Antibody Fv substitutions against a phage gp6-like head-tail connector protein

The target was a phage gp6-like head-tail connector protein: MSVTVERFKKAMNLDDVEEEDELIEGYLAAAEHSIKTAVGEDKLGNFYARKIVASLLDVAVIAVAGSYYTYRLSLSDAQAYPINLTSNAIIGQLRGLYDVFMEGEDE

The starting Fv, numbered sequentially along each chain, was: VH: QVELVQSGAEVKKPGESLKISCKGSGYTFTKLDIGWVRQAPGKGLEWMGEIMPRLSETEYSPSFQGQVTISADKSISTAYLQWSSLKASDTAMYYCARITSRSQRASYWGQGTLVTVSS VL: DIALTQPASVSGSPGQSITISCTGTSSNGRKLGYVSWYQQHPGKAPKLMIYEDSKRPSGVSNRFSGSKSGNTASLTISGLQAEDEADYYCSSTAEPSTDIVFGGGTKLTVL

Folding the sequences together gives this model.
């Protein structure tokens, strides 16, 4: 786990919000899982540990978890899915990197 | 055929700079990483670090962070290892190797560049 | 980070089988990643013999086999031949890391 509750709070300007730590942890875990499902499995830890990948993943996790947090109080059906243009672009970059690295084996 | 061809042997004095090269052919250069490995005379292999040429991103072994610079020129499919100020302890054989992404294995190796640093 | 320990030397007679061990240790409980094995003859670049613990690249004899159990990997060479006399290195990464670490190397002597 690369994004802590403290880091998320700083990114979202929520440093004074302590009662929601468990909730935020849940959002960060869900965000990370969702992104890794969209990008690809890394059983050996060789992809997501790379510096450039970890940096992109962190930004995407914060963006997606931020969307979950922002919409947590909605009373609607939540038919509006949190489509985040920033996170989608980063997920696309991660998928591109994933394909290159996973194709980068001997023939 | 995949081939990594390194620049020729070097004889240098302490304090001099040096840049050695590793040219890859027979594959798409930006698809895989290039790593550098040191072998001091009579000693074992030491990982120095690698570059991902597509991203110009480097990863250094902690022992070599700040000691050398790894770089690449994608337009000529060449990676570089350089020192700003050589020391006698830099005397070694230096290999480049092509590194696969998933298993981090060195599937192809250059022939080596012997660097000798003495007064 | 992880340290890889190999015996300094092993020996065997032509036709025998020998095994070279590679044991990972770390101060923080990190595990071995995929293990590779390299053969190096004097004055030559290393050659990849085993990758992903037990796979052989094309062109490597099936006399070479690899295995891993826990934090110990093994290279087994069956039917020893004179040309197998070389230095052998294991390598791995420490999870979660992309840094490659080499073992100290094992000199194989064929008597």

All structures and effects on binding described here came from computational prediction, not laboratory measurement.

The first mutant was heavy L32F, at a CDR-H1 leucine that lay against target G104. With this substitution, predicted binding was enhanced, and the mutant became the parent. The phenylalanine reached target E105 as well as G104, and the wider coverage probably outweighed the loss of a salt bridge between heavy R102 and target E105.

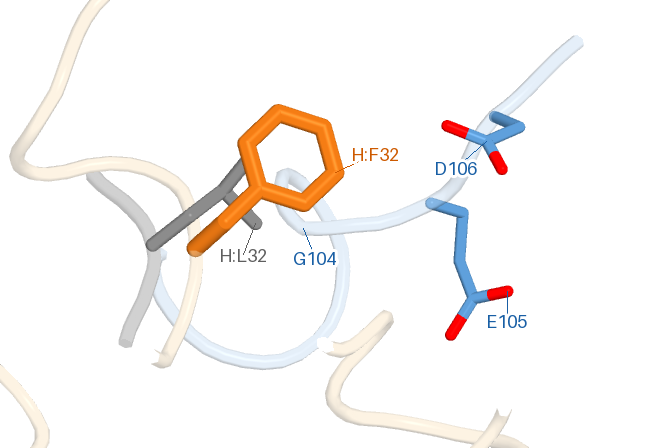
Heavy L32F, with the old side chain in gray, the new one in orange, and target G104, E105 and D106 in blue. Dashes in these pictures mark polar contacts in a single prediction; the text follows the consensus of the predictions, so the two can differ.

Heavy D33L replaced a CDR-H1 aspartate that formed a salt bridge with target R50. This form was predicted to grip the target more tightly and became the parent. The leucine only grazed target R50 and F101, but heavy M52 gained contact with target F101, and heavy K31 made a backbone hydrogen bond with target G104. A nonpolar residue may have suited the aromatic neighbor better than a charge did.

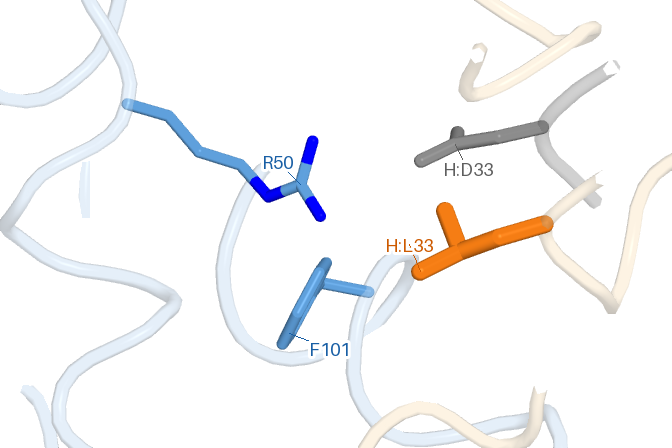
Heavy D33L with target R50 and F101.

Heavy S101L changed a CDR-H3 serine that touched target F101 and hydrogen-bonded to its backbone, while its own backbone bonded to target N46 and G104. The substitution was predicted to weaken binding and was dropped. Leucine still met target F101 and G104 but lost the bonds to target F101 and N46, suggesting that the small hydroxyl side chain helped seat the loop.

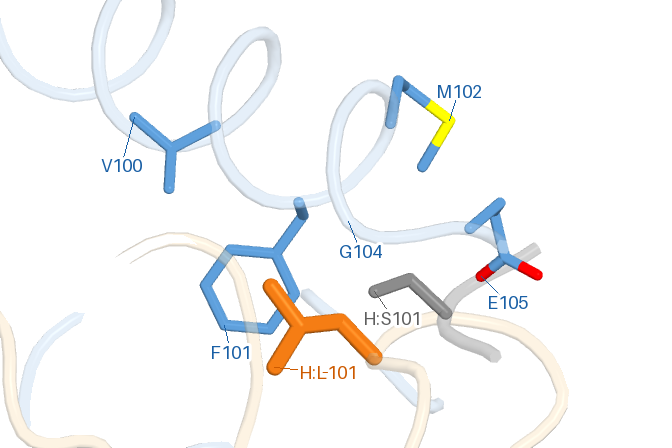
Heavy S101L with target V100, F101, M102, G104 and E105.

Heavy R105E reversed the charge of a CDR-H3 arginine that formed salt bridges with target E105 and D106. Compared with the parent, the mutant showed a loss of predicted affinity and was set aside. The glutamate found no lasting partner, and heavy T100 and S107 lost hold of target D106. This acidic stretch probably repelled the added negative charge.

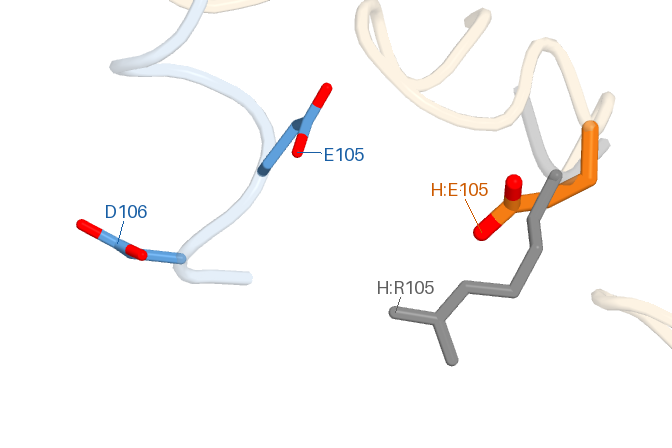
Heavy R105E with target E105 and D106.

Heavy S101I + S107T altered the CDR-H3 serines that hydrogen-bonded to the target F101 backbone and to target D106, respectively. Modelled association was disfavored relative to the parent, and neither substitution was kept. Threonine preserved the bond to target D106, whereas isoleucine lost those to target F101 and N46. That resembled heavy S101L, although the effects of the paired substitutions could not be separated.

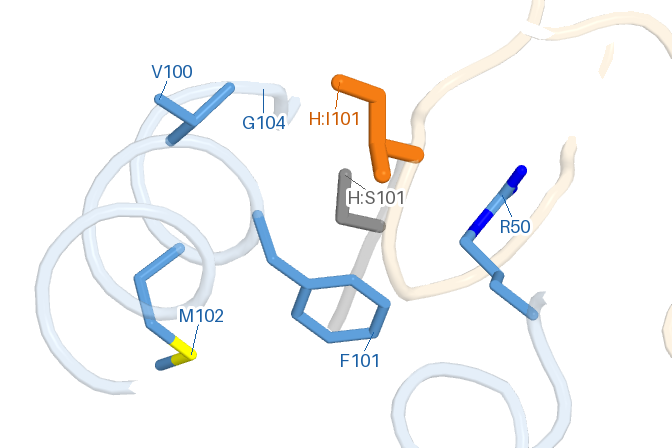
Heavy S101I with target R50, V100, F101, M102 and G104.

Light Y34F removed the hydroxyl from a CDR-L1 tyrosine resting on target L44. In its presence, predicted binding was diminished, so the tyrosine stayed. The ring still touched target L44, but hydrogen bonds from heavy Q104 to target N46 and from light S97 to target G45 disappeared. The hydroxyl may have helped organize the residues facing this target loop.

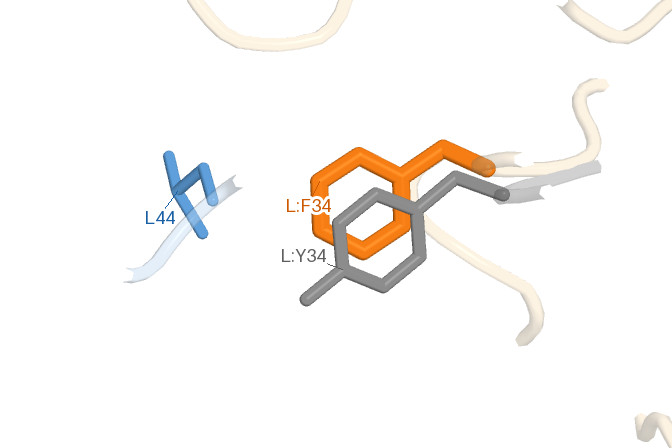
Light Y34F with target L44, the old binder superimposed on the new pose.

Heavy L33F enlarged the CDR-H1 leucine that had only slight contact with target R50 and F101. This form was predicted to hold the target about as tightly, and the parent was retained. Phenylalanine sat more fully against both residues, while heavy L55 and E57 gained contact with target F101 and heavy S101 lost it. The position seemed to accept either hydrophobic side chain, with no clear benefit from extra bulk.

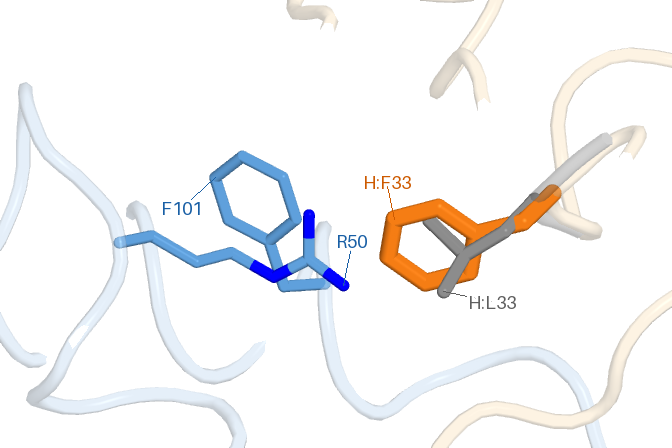
Heavy L33F with target R50 and F101.

Heavy Q104R replaced a CDR-H3 glutamine that touched and hydrogen-bonded to target N46. It was predicted to strengthen binding and was carried forward. Arginine lay along target L44 and N46, and heavy M52 and L55 gained contacts on the patch formed by target V100 and F101. The added packing plausibly outweighed the lost hydrogen bond and the nearby positive charge of target R50.

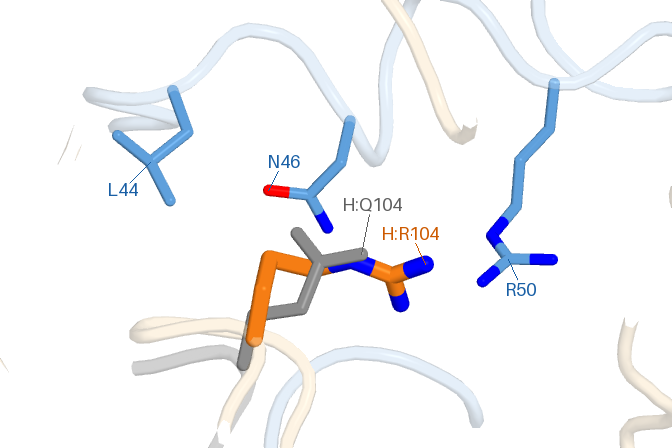
Heavy Q104R with target L44, N46 and R50.

Heavy R102V shortened a CDR-H3 arginine that lay against target M102 and E105 and hydrogen-bonded to target Y98 and the M102 backbone. The mutant showed essentially no change in computed affinity, and the parent stood. Valine gave up the side-chain hydrogen bonds but kept the packing, and its backbone bonded to target N46 and E105. Packing and backbone contacts therefore seemed more important here than the charged tip.

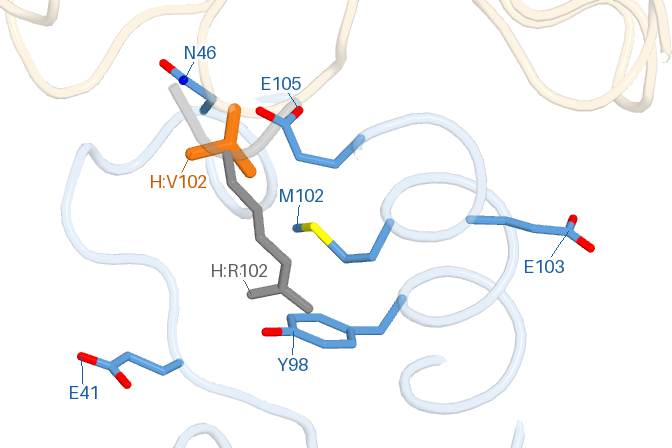
Heavy R102V with target N46, Y98, M102 and E105.

Heavy F32S removed the CDR-H1 ring that covered target G104 and E105. Predicted association was strongly disfavored relative to the parent, which kept its phenylalanine. Serine made no persistent contact, the pose shifted, and heavy M52 and L55 lost contacts on the target V100 and F101 patch. Together with heavy L32F, this suggested that a large nonpolar side chain here steadied the wider interface.

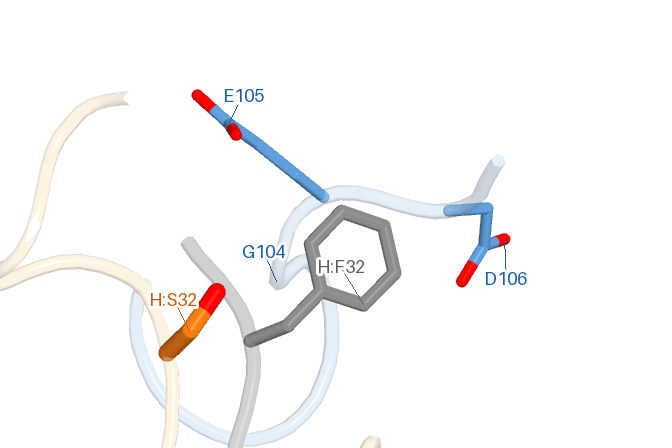
Heavy F32S with target G104, E105 and D106.

Heavy R102D put an acid in place of the CDR-H3 arginine that contacted target Y98, M102 and E105. With this substitution, modelled binding was diminished, and the arginine remained. Of those partners, aspartate touched only target E105, itself negatively charged. Since neutral valine had been tolerated, repulsion and lost packing against target M102 were likelier causes than the missing positive charge.

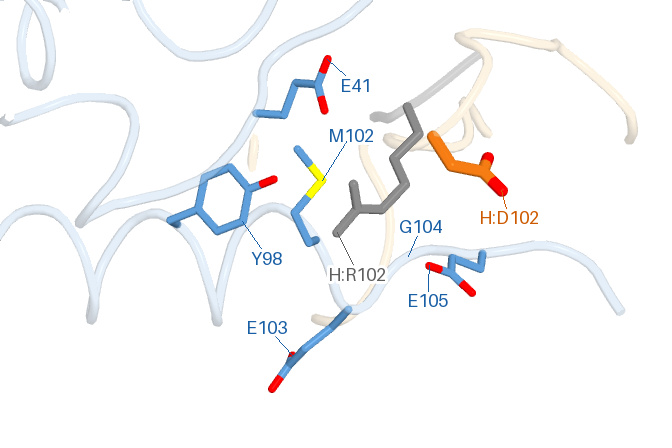
Heavy R102D with target Y98, M102, E103 and E105.

Light P96G + S97L changed a CDR-L3 proline that sat against target G45 and a serine that skimmed target L44, G45, N46 and A49. This form was predicted to grip more tightly and became the parent. The glycine backbone hydrogen-bonded to the backbone of target L44, and the leucine backbone to target N46. The loops may have fitted together better, but neither substitution was tested alone.

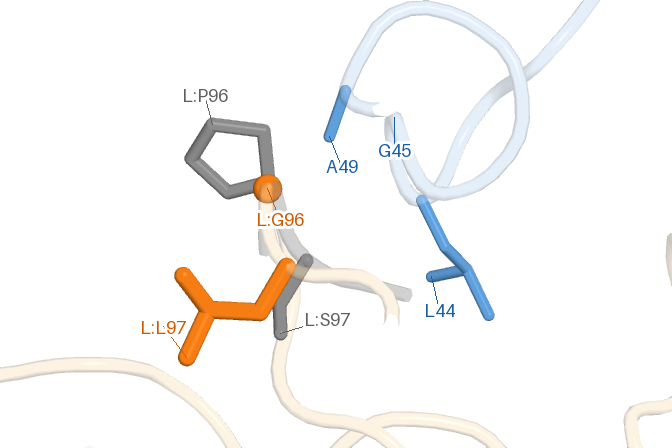
Light P96G + S97L with target L44, G45 and A49.

Light T98D replaced a CDR-L3 threonine nestled against target A49 and R50. It was predicted to weaken binding greatly and was dropped. Aspartate kept those contacts, reached target N46 and added a salt bridge with target R50, while heavy L55 and E57 lost touch with target F101. Burying a charge may have been costly, but the contacts did not explain so large a loss.

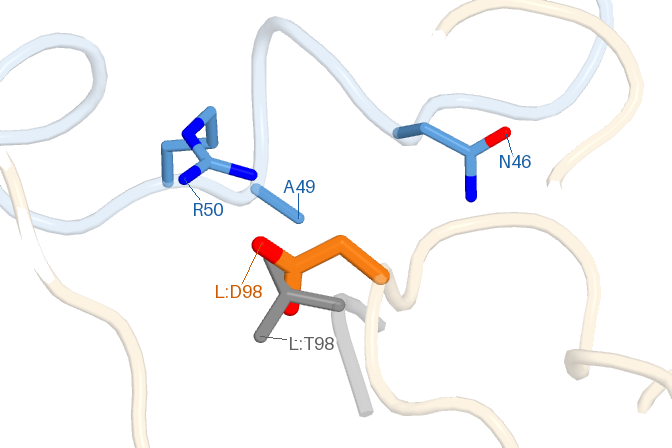
Light T98D with target N46, A49 and R50.

Light T93L exchanged a CDR-L3 threonine that touched target N46. Against the parent, the mutant showed lower predicted affinity and was not kept. Leucine still met target N46, but heavy T100 and S103 lost hydrogen bonds to target E105 as other heavy-chain contacts formed. Nothing at the substituted site clearly accounted for the result.

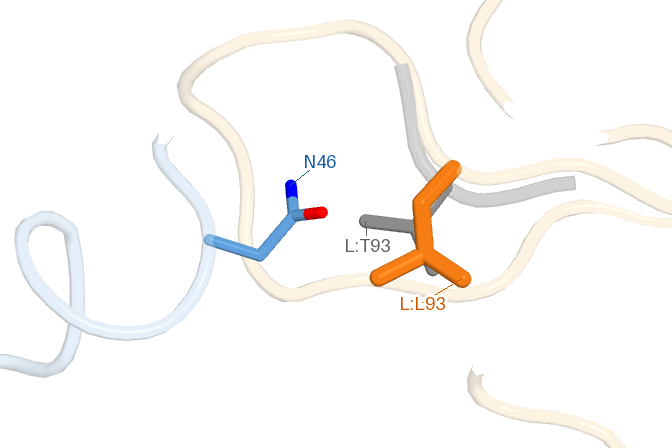
Light T93L with target N46.

Heavy E57D shortened a CDR-H2 glutamate that formed a salt bridge with target R50 and leaned on target I52 and F101. Computed association was on par with the parent, which was retained. Aspartate made the same contacts, suggesting that either acid was long enough.

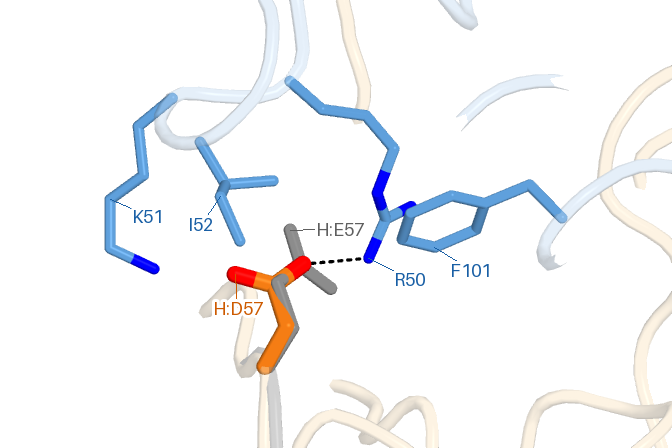
Heavy E57D with target R50, K51, I52 and F101.

The best design of the series carried heavy L32F + D33L + Q104R and light P96G + S97L. It was predicted to bind far better than the starting Fv, with a confidently modelled interface. Its sequence was: VH: QVELVQSGAEVKKPGESLKISCKGSGYTFTKFLIGWVRQAPGKGLEWMGEIMPRLSETEYSPSFQGQVTISADKSISTAYLQWSSLKASDTAMYYCARITSRSRRASYWGQGTLVTVSS VL: DIALTQPASVSGSPGQSITISCTGTSSNGRKLGYVSWYQQHPGKAPKLMIYEDSKRPSGVSNRFSGSKSGNTASLTISGLQAEDEADYYCSSTAEGLTDIVFGGGTKLTVL

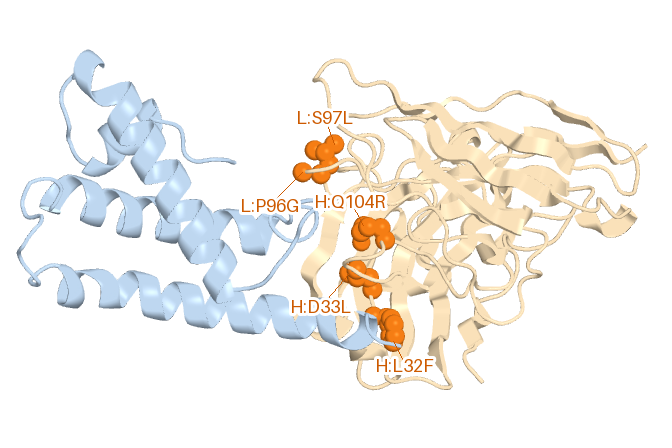
The final complex, with the target in pale blue, the binder in pale orange, and side chains that differ from the start as orange spheres.

Overall, the predictions favored hydrophobic cover for the target helix from V100 to G104: an aromatic ring at heavy 32 and leucine or phenylalanine at heavy 33, alongside heavy M52 and L55. In CDR-H3 they favored a small hydrogen-bonding serine at heavy 101, arginine at heavy 104, and a positive charge at heavy 105 facing the target's acidic end. Heavy 102 accepted arginine or valine, and heavy 57 either acid opposite target R50. Along target L44 to R50, they preferred tyrosine at light 34, threonines at light 93 and 98, and light G96 together with L97. They disfavored a small polar residue at heavy 32, bulky aliphatic residues at heavy 101 or light 93, and acids at heavy 102 or 105. Acids at heavy 33 and light 98 were also best avoided in these models, even though each formed a salt bridge with target R50.